Scientist: An arginine sits on a loop at this site on our target, a PemK/MazF family toxin from Devosia. The binder is an antibody Fv.

Target: MKRGDVVIVALPGDLGKPRPALVLQSDLYAETSSVTVVPITSTIIAGSSVRVSLQPTRENGLRDASQIMTDKVTTVPRSKIGQVAGAVDETTMQSLTSRLALFLGFV

Starting binder: VH: QVQLVQSGAEVKKPGASVKVSCKASGYTFTEYNIVWVRQAPGQGLEWMGDLRADSGGAFYSENFKGRVTMTRDTSTSTVYMELSSLRSEDTAVYYCARKYKDDFYLDHWGQGTLVTVSS VL: DIQMTQSPSSLSASVGDRVTITCQASQDIVGTLSWYQQKPGKAPKLLIYYADELEDGVPSRFSGSGSGQDYTLTISSLQPEDFATYYCLQINLTGTTFGQGTKLEIK

Colleague: That is Arg63. Numbering is sequential along each chain; binder residues carry VH or VL, and all others belong to the target. The structures and outcomes we discuss are a model's predictions, plausible but unverified.

Scientist: We begin with VH Ala53Leu and VH Tyr100Leu. The alanine has no steady contact, and the tyrosine grazes Lys17 and Thr43. Is this predicted to improve on the parent, our best design so far?

Colleague: No, it is roughly equal, so the parent stays. Neither leucine holds a target contact, which probably explains why.

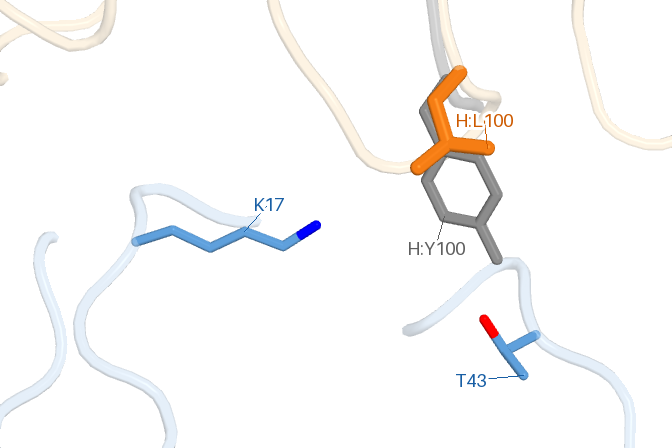
VH Tyr100Leu, with the old side chain gray, the new one orange, and target Lys17 and Thr43 blue. In every panel, a dashed line is a polar contact in that particular model; the description keeps to bonds found in a majority of the models.

Scientist: VH Phe59 rests against Arg63. VL Leu93, in CDR-L3, nestles against Ile8, Pro20 and Ala85 while its backbone hydrogen-bonds to Arg63. Do VH Phe59Met and VL Leu93Pro bring stronger binding?

Colleague: No, predicted binding weakens sharply, and no reliable binding arrangement emerges. Proline may distort the loop, though either mutation could be responsible.

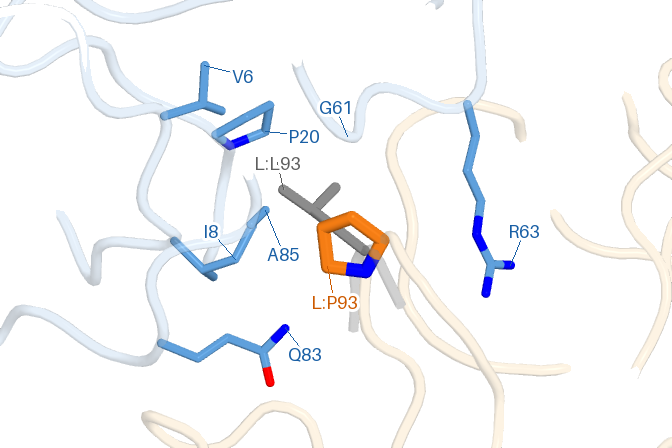
VL Leu93Pro with target Ile8, Pro20, Arg63 and Ala85.

Scientist: VL Thr94 touches Ala85, and VL Gly95 brushes Arg63. Would VL Thr94Ile with VL Gly95Asn make a stronger or weaker candidate?

Colleague: Neither; it seems equivalent in the model. Isoleucine reaches Gln83 as well as Ala85, while asparagine still only brushes Arg63.

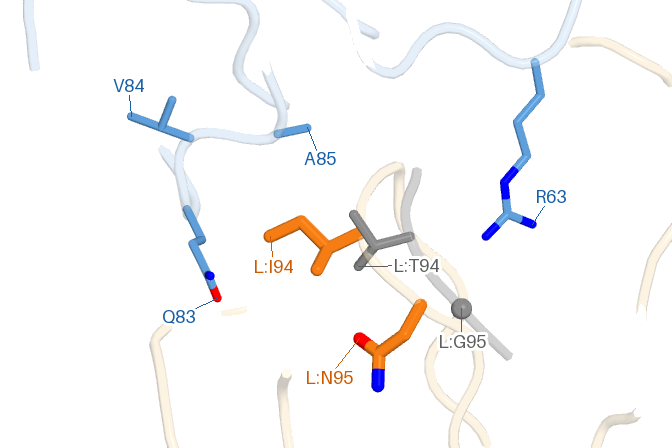
VL Thr94Ile and VL Gly95Asn with target Arg63, Gln83 and Ala85.

Scientist: VH Asp102, in CDR-H3, hydrogen-bonds to Thr41, Ser42, Thr43 and, through its backbone, Lys17. VL Asp28 skims Ser79 and Gly82. With VH Asp102Glu and VL Asp28Ser, would binding strengthen?

Colleague: No, it is expected to stay about the same. Glutamate loses the Lys17 bond but keeps the other three partners, so a longer carboxylate apparently serves too. The serine remains peripheral.

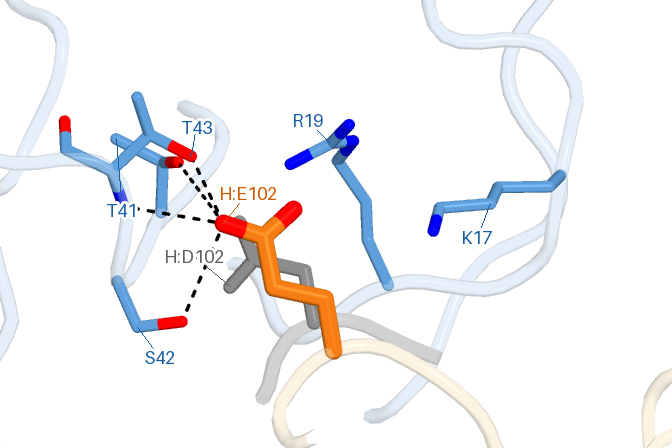
VH Asp102Glu with target Lys17, Thr41, Ser42 and Thr43.

Scientist: Do VH Phe59Tyr and VL Thr94Ile, replacing residues against Arg63 and Ala85 respectively, enhance binding?

Colleague: Yes, they enhance predicted binding, and both enter the parent. Tyrosine keeps the ring against Arg63 and hydrogen-bonds to that residue's backbone. Isoleucine keeps the Ala85 contact and bonds to Arg63 through its own backbone, while VL Leu93 gains Leu62. A better hold on this loop may explain the gain, but neither mutation is tested alone.

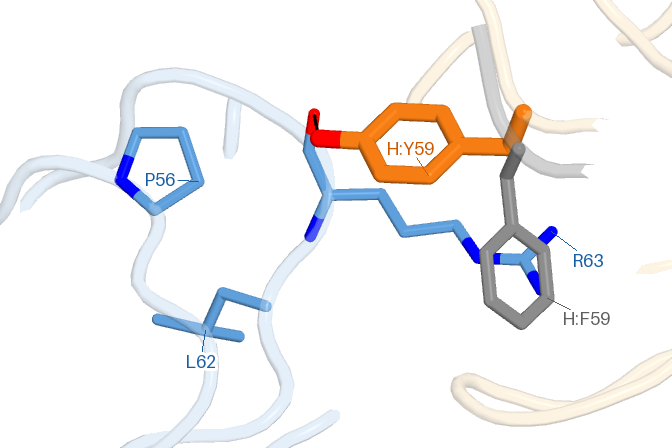
VH Phe59Tyr with target Leu62 and Arg63.

Scientist: VH Asp54, in CDR-H2, has no lasting target contact. Is VH Asp54Glu predicted to be an improvement?

Colleague: Yes, an improvement, and it is carried forward. Glutamate makes no steady contact either. VH Asp102 gains a bond to the Thr43 backbone, but VH Tyr59 loses its bond to Arg63, so the contacts offer no clear explanation.

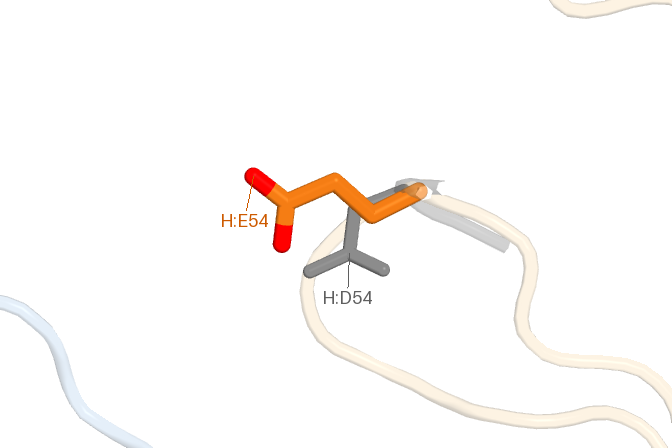
VH Asp54Glu, with no target residue near enough to draw.

Scientist: In this parent, VL Gly95 has no steady partner. Does VL Gly95Glu bring stronger binding?

Colleague: No, modelled binding weakens. Glutamate only grazes Arg63, forming no salt bridge, and VH Asn33 loses its hydrogen bond to Asp64. The added charge may be poorly accommodated, since neutral asparagine appears tolerated.

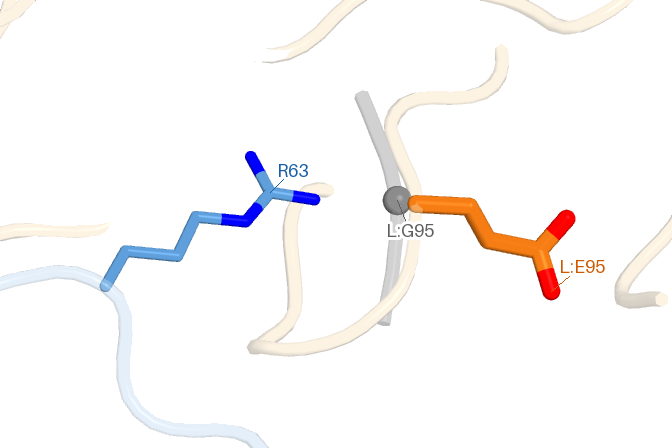
VL Gly95Glu with target Arg63.

Scientist: VH Tyr59 lies against Arg63, and VL Leu93 against Ile8, Pro20 and Ala85. Would VH Tyr59Trp with VL Leu93Asn be stronger or weaker?

Colleague: Much weaker, the prediction suggests. Tryptophan still meets Arg63, but asparagine retains only Ile8. A polar amide probably suits this hydrophobic patch poorly, although the tryptophan could contribute.

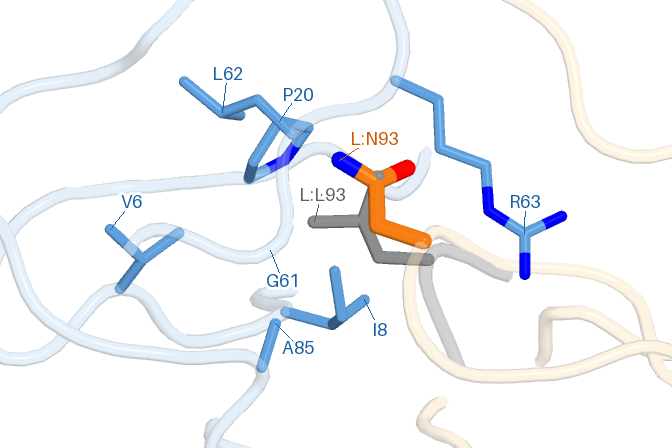
VL Leu93Asn with target Ile8, Pro20 and Ala85.

Scientist: VH Asp50 forms a salt bridge with Arg63, and VL Ile94 touches Gln83 and Ala85. If the binder carried VH Asp50Phe and VL Ile94Val, would binding strengthen?

Colleague: No, it is predicted to weaken greatly, with no dependable placement on the target. Trading the salt bridge for a bulky ring seems a likelier cause than trimming one methyl group, but this round cannot separate them.

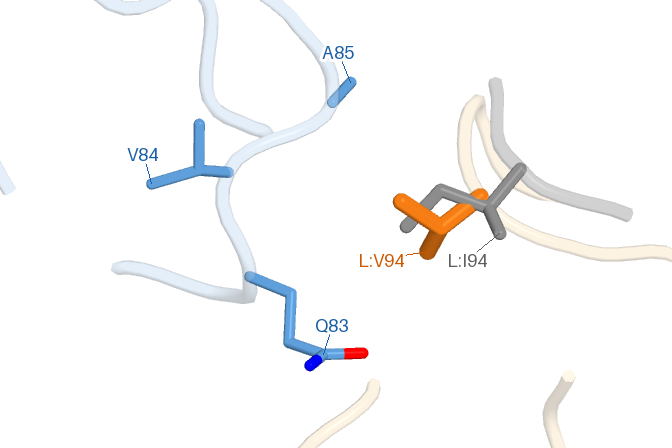
VL Ile94Val with target Gln83, Val84 and Ala85.

Scientist: VH Arg52 lies against Arg63 and forms a salt bridge with Asp64; VL Leu93 covers its hydrophobic patch. Do VH Arg52Ser and VL Leu93Ile enhance binding?

Colleague: No, they reduce computed binding. Serine scarcely reaches Asp64, and isoleucine, branching nearer the backbone, keeps Ile8 and Ala85 but misses Pro20. Either loss could matter.

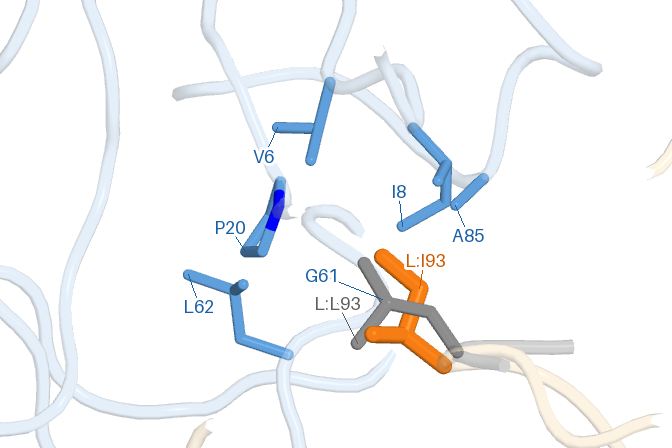
VL Leu93Ile with target Ile8, Pro20 and Ala85.

Scientist: VL Val30, in CDR-L1, sits against Ile8 and Gly82. Is VL Val30His predicted to improve on the parent?

Colleague: No, it is a large step backward. The model cannot place the binder with confidence; perhaps the bigger, more polar ring does not fit where valine does.

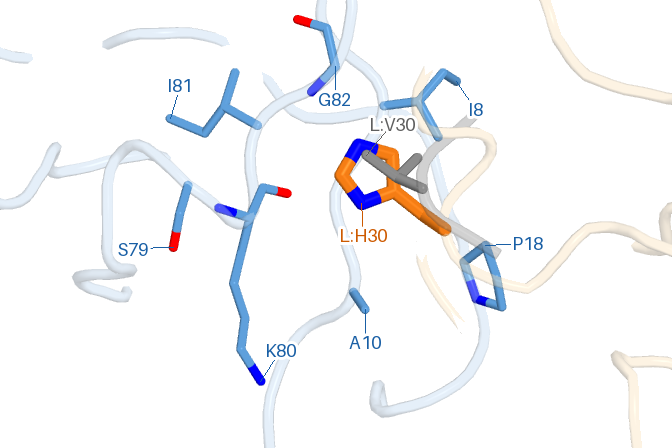
VL Val30His with target Ile8, Lys80, Ile81 and Gly82.

Scientist: VH Tyr100 now hydrogen-bonds to Thr43, and VL Asn92 lightly touches Ile8. Do VH Tyr100Arg and VL Asn92Asp bring stronger binding?

Colleague: Yes, stronger binding is predicted, and both join the parent. The local contacts do not explain it: arginine sits near the similarly charged Lys17, and aspartate only skims Ile8. Elsewhere, VH Lys101 gains Asp64 and VL Val30 gains Lys80 and Ile81, so the pair may help indirectly.

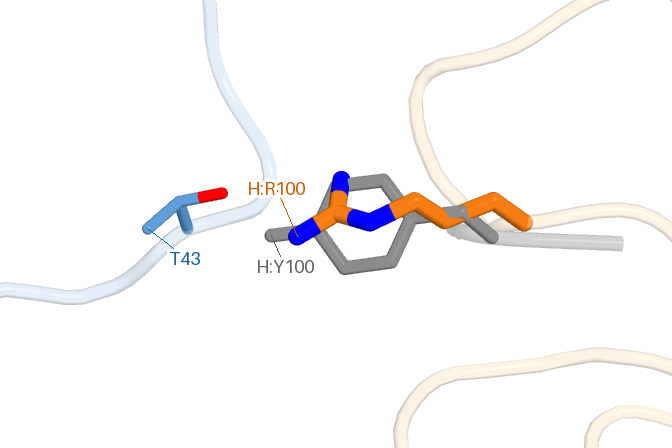
VH Tyr100Arg with target Thr43.

Scientist: VL Gln27 touches and hydrogen-bonds to Gln83. Would VL Gln27Asn be a stronger or weaker candidate?

Colleague: Neither; it is predicted to be equivalent, and the parent stays. The shorter amide keeps the contact without the bond, suggesting that bond matters little.

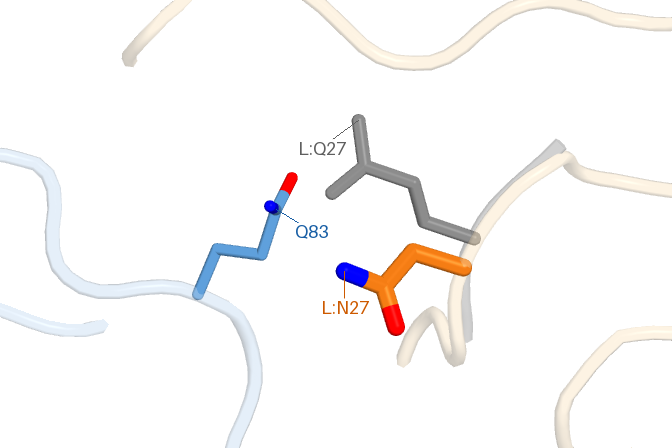
VL Gln27Asn with target Gln83.

Scientist: VH Asp102 still bonds to Lys17, Thr41, Ser42 and Thr43. With VH Asp102Trp, would binding get stronger?

Colleague: No, it is expected to weaken severely. Tryptophan spreads across Pro20, Ile40, Thr41, Ser42, Leu62 and Ser66 and bonds to Asp64, but the original hydrogen bonds vanish and VH Phe104 loses Pro20. Broad contact apparently cannot replace that polar network.

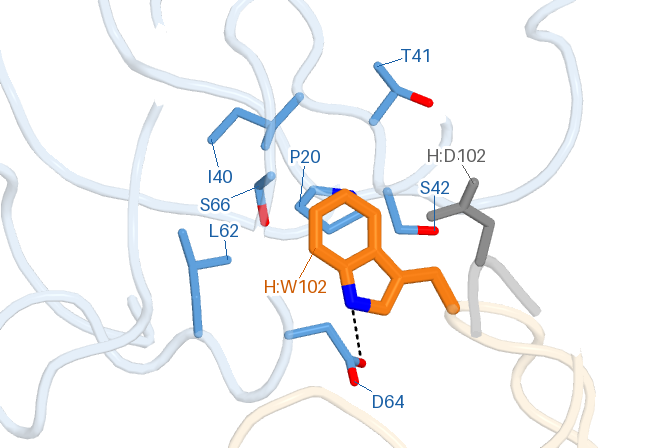
VH Asp102Trp with target Pro20, Thr41, Ser42, Leu62 and Asp64.

Scientist: VH Arg52 now rests against Arg63, positive beside positive. Does VH Arg52Thr enhance binding?

Colleague: No, predicted binding is essentially unaltered, so the arginine stays. Threonine removes that charge pairing and bonds to the Arg63 backbone, but VH Asp102 loses its Thr43 bonds, possibly offsetting the benefit. This tolerance hints that VL Leu93Ile matters more than VH Arg52Ser in their shared round.

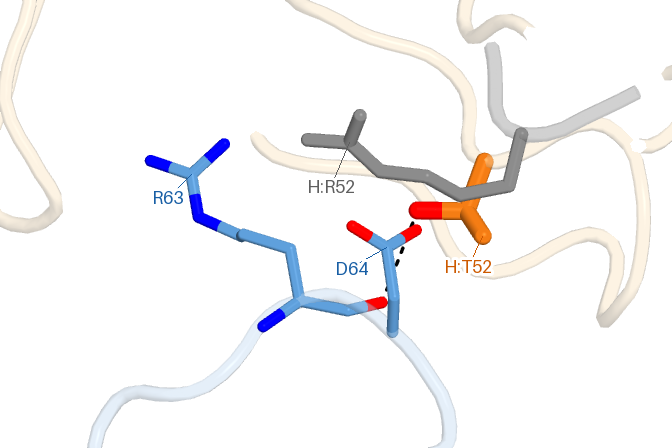
VH Arg52Thr with target Arg63 and Asp64.

Scientist: Which design is best overall?

Colleague: The one carrying VH Asp54Glu, VH Phe59Tyr, VH Tyr100Arg, VL Asn92Asp and VL Thr94Ile. It is predicted to be far better than the start, with moderate confidence in its interface.

Final binder: VH: QVQLVQSGAEVKKPGASVKVSCKASGYTFTEYNIVWVRQAPGQGLEWMGDLRAESGGAYYSENFKGRVTMTRDTSTSTVYMELSSLRSEDTAVYYCARKRKDDFYLDHWGQGTLVTVSS VL: DIQMTQSPSSLSASVGDRVTITCQASQDIVGTLSWYQQKPGKAPKLLIYYADELEDGVPSRFSGSGSGQDYTLTISSLQPEDFATYYCLQIDLIGTTFGQGTKLEIK

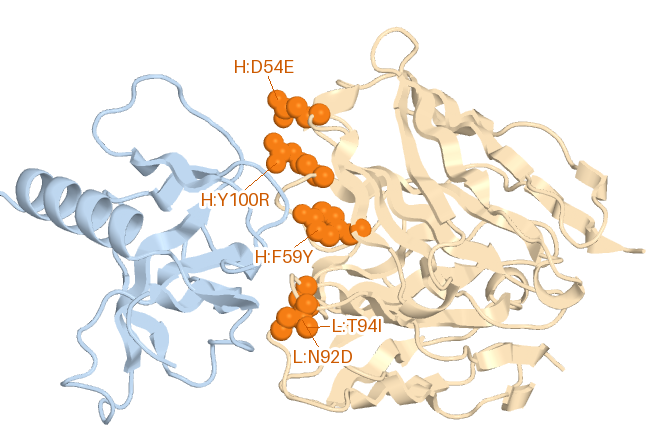
The final complex, with the target pale blue, the binder pale orange and the changed side chains as orange spheres.

Scientist: What does this target want from a binder?

Colleague: The predictions favor an acid and an aromatic ring around Arg63, supplied by VH Asp50 and VH Tyr59. They also favor a carboxylate at VH 102 for Thr41, Ser42 and Thr43, while the untested VH Asp103 pairs with Lys17. The hydrophobic surface of Ile8, Pro18, Pro20 and Ala85 takes nonpolar partners: VL Leu93, VL Val30, VL Ile94 and the untested VH Phe104. VL 27 and VH 52 allow some variation.

They argue against bulky rings at VL 30 and VH 102, against glutamate at VL 95 and, from paired mutations only, against replacing VH Asp50 or VL Leu93.